# Fitting a minibinder to an acyl-CoA thioesterase

Let's begin with a tyrosine. It sits on a loop of our target, an acyl-CoA thioesterase from Oceanospirillales, beside a site built from strands and helices. Every structure and binding effect here is computed, and none is measured.

The target: MQDLYDYPVVIEVTVAWGEMDAFQHVNNAQFFRYFESARVQYFDNLKILDYMNNYARGPILASTNAKFLAPVKYPDTLSVGIRSVQLESGRITQEYAVWSHETSRLVAKGESLLVFFDYKAGRPCEIPPALAESILKLEPYLAEKASS

Our starting 78-residue minibinder: MRLFSHEDESGLYVVFNYVDDEGRLVQMMMPKALAEQYSREERLRIADAAVEALVEEGVDLDFALDESGNFLGQRRAQ

The predicted pose of the binder on its target:
């Protein structure tokens, strides 16, 4: 689990038998659902729900990718780490790392680009300053980079 | 164009996966209460506006969905 040291949010996922494909490994598409769960937890920890409800604004996943390092099989418990590595006006780049407890190794990595969007106006918008401040407090390495 | 939705594990959010007629894809995460204020037609318009705006900003929207509307990552990685 040393590979998840720099991830401020880590969720635990229990691999279900039905998540395996015909080759008896977790389907690659399932990892994007694991990333989604981590992303939801990340923003819920930042108390985004009230903001999104009040302003009809929120993050849109604009791109995502994954690198699959090793297969995952049932039974297993996965730790899924998520962190923000770049914060710009209206955009957040996030990284994921997936650790297998059964095999004691990193099994996947991922990246996502998020764009804050105003659903009522139908256009991108800036990340609210209070939310951006909360992200920087959660991500000390990101705050260090911004001050350099 | 296709719009798929599911609730997240907490039940507080609805996640929408949208693909337009040109195969360009976005995912929107909305609180359940907010999502319920929009009709299917309004959700499609919002999602299509998101695709258009992101394309104007040069974002590569080349993703794929399975038959159930789950992300498969970039199409070339399939």

That tyrosine is target Y119. Each design mutates the incumbent, meaning the best binder so far, and only predicted improvements carry forward.

## L54->V

With L54->V, the prediction is no real change from the incumbent. On the binder's second helix, leucine touches target A62 and V115. The shorter valine keeps A62 and trades V115 for I60, apparently an even exchange of nonpolar partners.

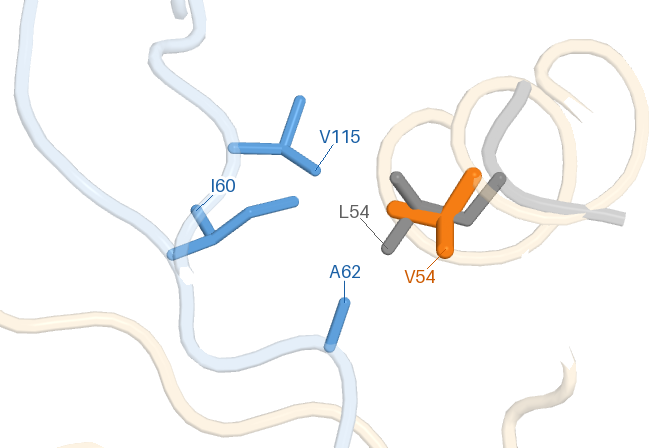
L54->V near target I60, A62 and V115, with the old side chain gray, the new one orange and target residues blue. Here and below, any dashes link polar atoms that lie close in one sampled model; the text follows the consensus of the predictions, so the two can differ.

## D8->E

We check D8->E in silico, and it looks like a wash. This binder loop residue gains a carbon, keeps its charge and still rests against target V40. Binder Q27 loses its hydrogen bond to target E36 at no evident cost.

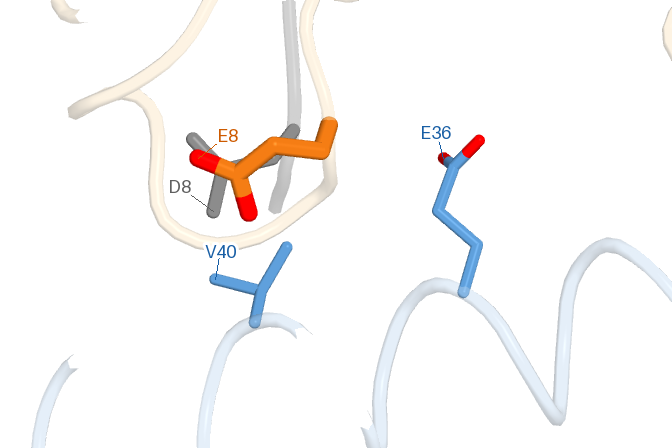
D8->E beside target E36 and V40.

## P31->L

Predicted binding strength for P31->L is lower than for the incumbent. Proline, on the binder's third strand, nestles against target L49, M52 and N53. Leucine loses M52, and hydrogen bonds from binder Y13 to target D44 and binder Q27 to target E36 disappear. Perhaps the compact, rigid ring helps position its neighbors.

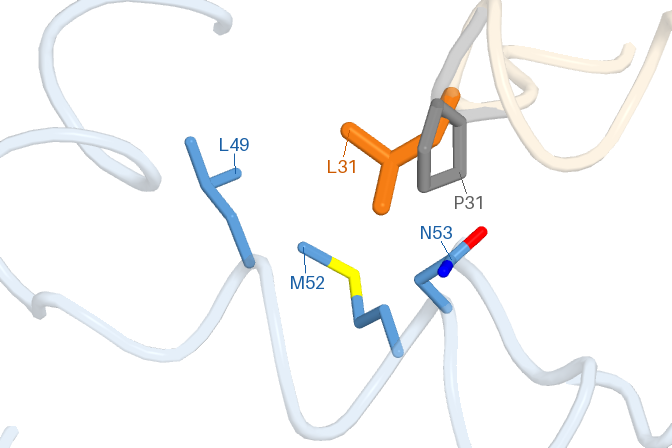
P31->L facing target L49, M52 and N53.

## E9->Y

So, E9->Y versus the incumbent: they are predicted to bind about equally. This binder loop glutamate only grazes target S37, and tyrosine finds no lasting partner, so its ring presumably adds little.

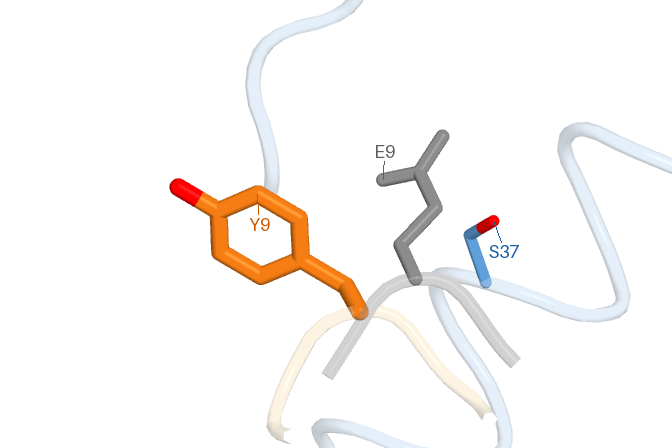
E9->Y with target S37.

## D60->I

For D60->I, the computed result is essentially unchanged. Either side chain on this binder loop merely brushes target A62 and S63, probably too lightly for a hydrophobic replacement to help.

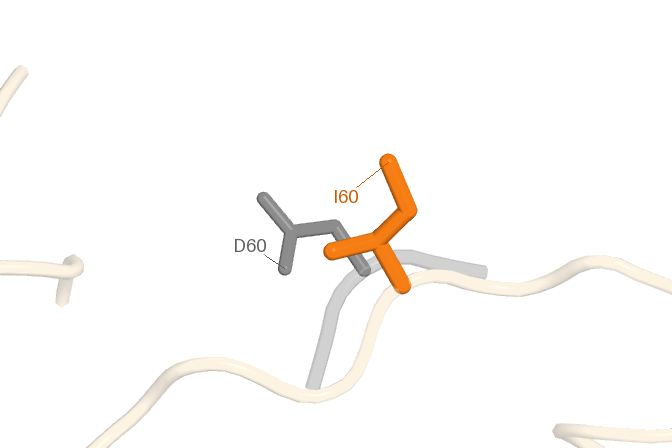
D60->I, with no target residue near enough to draw.

## L72->M

Checked computationally, L72->M looks like a tie. On the binder's fifth strand, the flexible methionine skims target A29 and F32, just as leucine does.

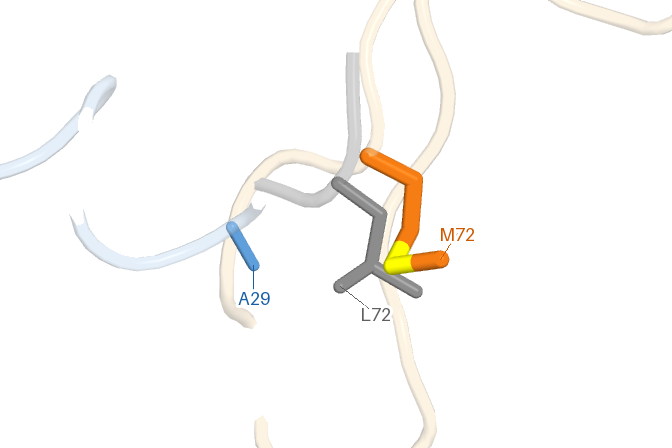
L72->M near target A29.

## I46->V

Modelled binding strength for I46->V seems level with the incumbent's. Both branched side chains reach target Y119 from the binder's second helix, suggesting that isoleucine's extra carbon is dispensable.

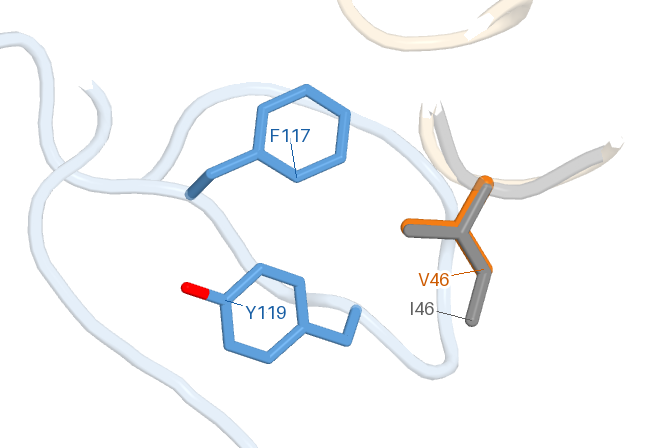
I46->V beside target F117 and Y119.

## I46->K/D60->P

Now, I46->K/D60->P versus the incumbent: we expect similar binding. Lysine replaces packing against target Y119 with a hydrogen bond to its backbone, while proline brings the loosely engaged loop position against target L113. Other contacts vanish, including binder V26 against target I60, so gains and losses may cancel.

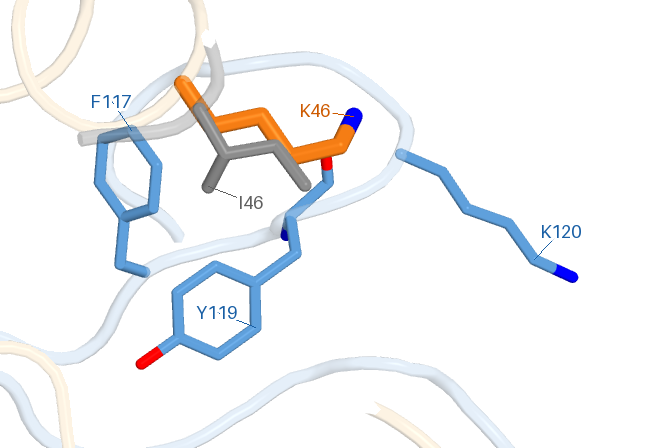
I46->K with target F117, Y119 and K120.

## Q27->F

Q27->F is a predicted regression from the incumbent. Glutamine, on the binder's third strand, hydrogen-bonds to target E36 and R39. Phenylalanine preserves the packing and backbone pairing with target L61, but its ring cannot replace an amide that both donates and accepts hydrogen bonds. Those charged neighbors probably need a polar partner.

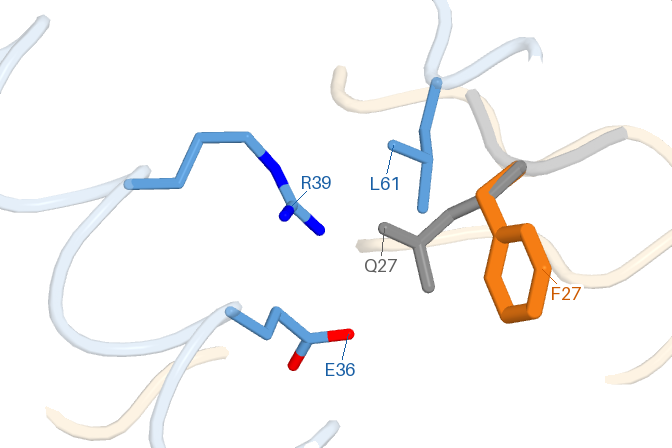
Q27->F among target E36, R39 and L61.

## M30->Y/A50->R

In silico, M30->Y/A50->R looks like a severe downgrade. In the incumbent, M30 on the third strand touches target Y119, and A50 on the second helix touches target F117. The variant cannot be placed reliably, so we have no new contacts to read. A long, charged arginine might crowd that aromatic surface, but either mutation could be responsible.

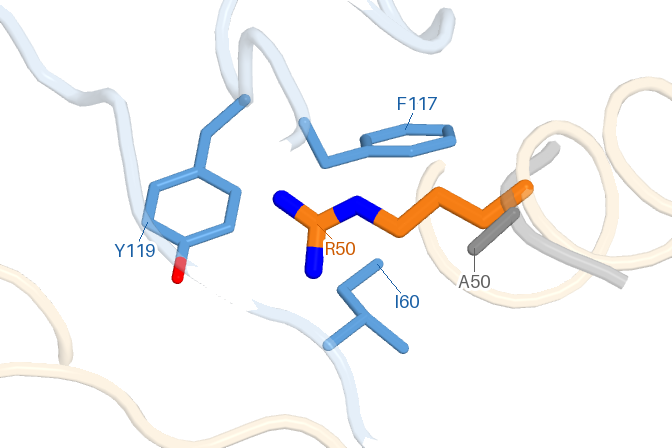
A50->R with target I60, F117 and Y119.

## V15->L

Predicted binding strength for V15->L is higher than for the incumbent. From the binder's second strand, valine touches target E36; leucine also reaches V40, plausibly filling space along that helix. Binder M29 also gains a backbone hydrogen bond with target P59. We carry L15 forward in the new incumbent.

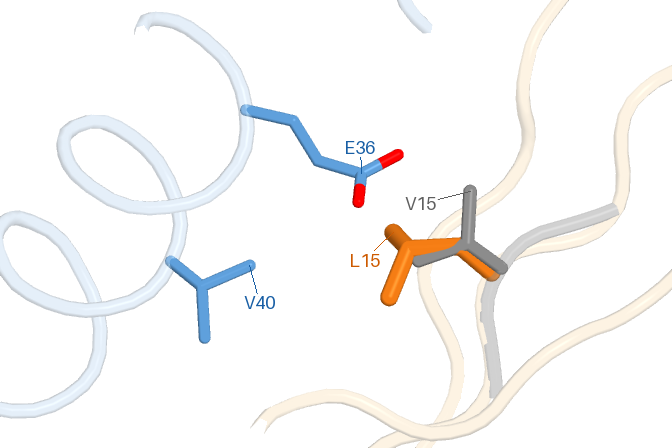
V15->L against target E36 and V40.

## Q27->F with L15 in place

So, Q27->F versus this incumbent: the variant is predicted to bind more weakly. Again the backbone pairing with target L61 survives while the hydrogen bonds to target E36 and R39 go, strengthening the case for a polar side chain.

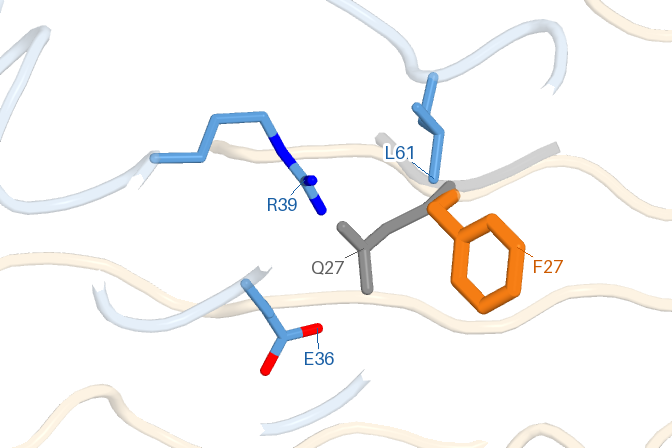
Q27->F with target E36, R39 and L61.

## A50->V/F71->I

A50->V/F71->I is a computed improvement on the incumbent. Valine keeps alanine's contact with target F117 and adds I60 and Y119. On the binder's fifth strand, isoleucine settles against target F32, which the incumbent's phenylalanine only grazes. Both may improve the hydrophobic fit, though we cannot divide the credit. Both carry forward.

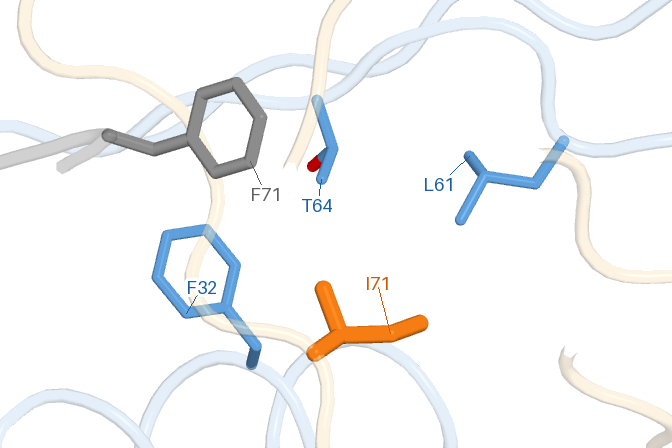
F71->I near target F32, L61 and T64, with the old binder laid onto the new pose.

## H6->E/V26->W

We check H6->E/V26->W computationally, and it looks like a major downgrade. Histidine, on the binder's first strand, lies against target R33 and hydrogen-bonds to target E36. Glutamate holds no stable contact, possibly repelled by E36. On the third strand, tryptophan retains valine's contact with target I60, but binder L54 loses its own. Charge, bulk or both could be to blame.

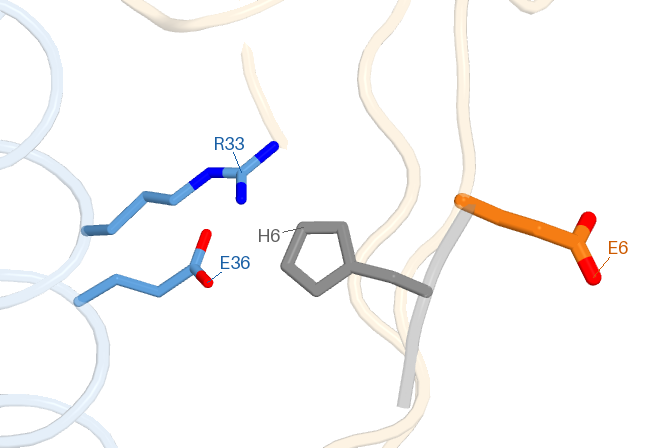
H6->E beside target R33 and E36.

## V26->Y/P31->Q

Modelled binding strength for V26->Y/P31->Q is far below the incumbent's. Tyrosine still meets target I60, while glutamine keeps target L49 and M52 but loses N53. These modest changes hardly explain so large a drop. Both positions also figure in earlier setbacks, and this pair isolates neither.

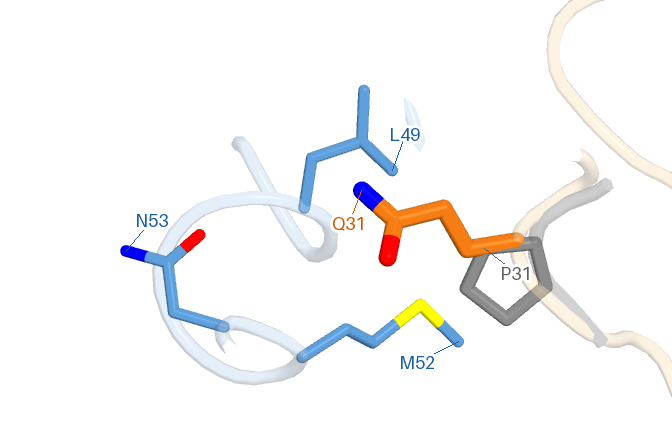
P31->Q facing target L49, M52 and N53.

## Y13->F

Next, Y13->F versus the incumbent: predicted binding is about the same. Removing the hydroxyl from this second-strand residue removes its hydrogen bond to target D44. The ring slips from target M52 but still covers V40, D44 and L49, which apparently suffices.

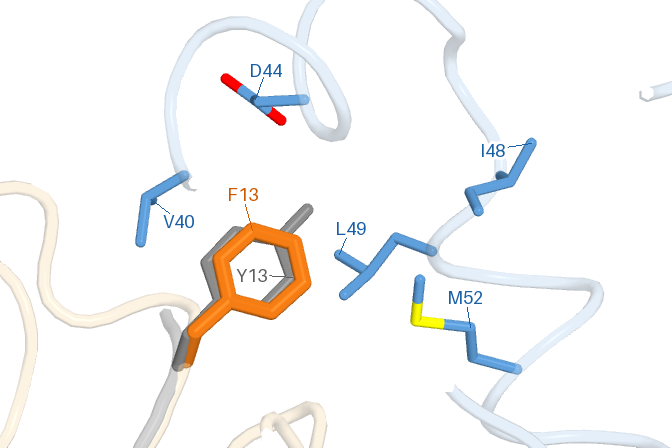
Y13->F among target V40, D44, I48, L49 and M52.

## E9->R/Y13->F

E9->R/Y13->F brings no appreciable predicted change. Where glutamate brushes target S37, arginine hydrogen-bonds to the backbone of target E12. Phenylalanine again gives up the bond to target D44, this time keeping all of tyrosine's packing. Since Y13->F alone is neutral, arginine's bond seems to add little.

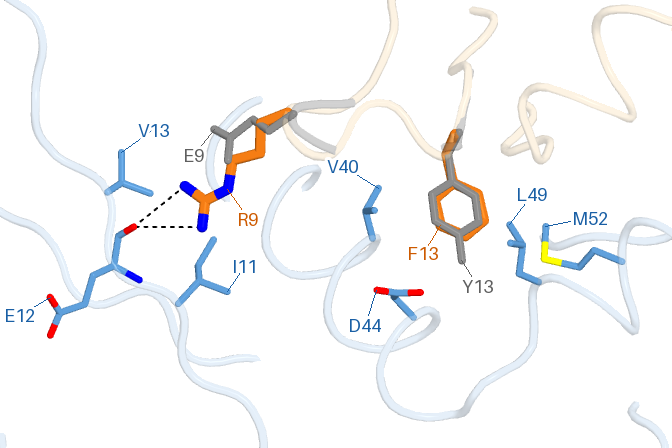
E9->R/Y13->F with target residues including E12, V40, D44, L49 and M52.

## F63->L

Checked in silico, F63->L looks like an upgrade. Both side chains on this binder loop touch target L61, A62, S63 and T64, so the local contacts don't explain it. Farther along, binder Q74 and R76 gain backbone hydrogen bonds with target A66, and binder R75 meets target F68, although binder I71 leaves target F32. The smaller leucine may let the binder's tail settle along the target strand. We keep it.

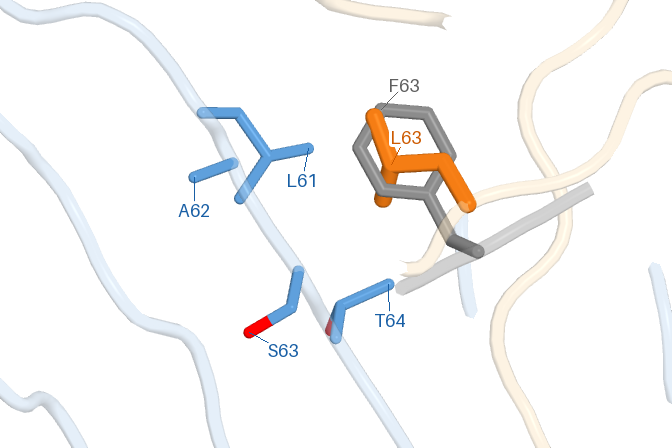
F63->L along target L61, A62, S63 and T64.

## V15->L/A50->V/F63->L/F71->I

Together, these mutations give our best design, predicted to bind far better than the start.

Its sequence: MRLFSHEDESGLYVLFNYVDDEGRLVQMMMPKALAEQYSREERLRIADAVVEALVEEGVDLDLALDESGNILGQRRAQ

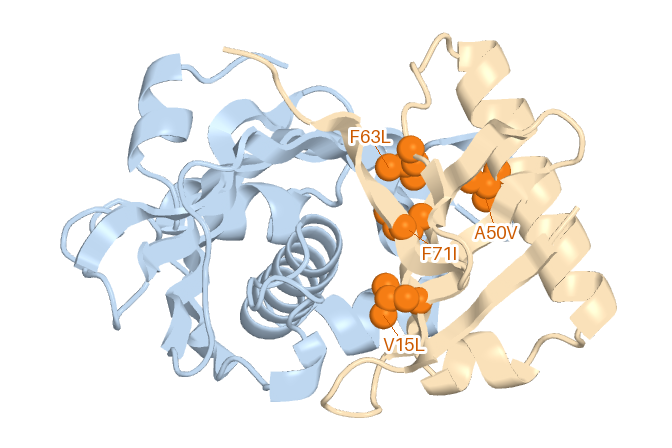
The whole final complex, with the target pale blue, the binder pale orange and side chains that differ from the start as orange spheres.

So what does this target want? The predictions favor backbone pairing along the target strand from P59 to A66, flanked by moderately sized hydrophobic side chains. On the binder, that means leucine at 15 against target E36 and V40, and leucine at 63 along the strand. It also means valine at 50 against target I60, F117 and Y119, tested only together with isoleucine at 71.

They also favor keeping binder Q27 as a polar partner for target E36 and R39, and compact P31 against target L49, M52 and N53. Either tyrosine or phenylalanine serves at binder position 13, while the mutations tried at 8, 9, 46, 54, 60 and 72 make little difference.

They argue against phenylalanine at binder position 27 and leucine at 31. The largest predicted losses come from M30->Y/A50->R, H6->E/V26->W and V26->Y/P31->Q. We can judge those only as pairs, but they suggest caution with extra bulk or charge where the binder already fits closely.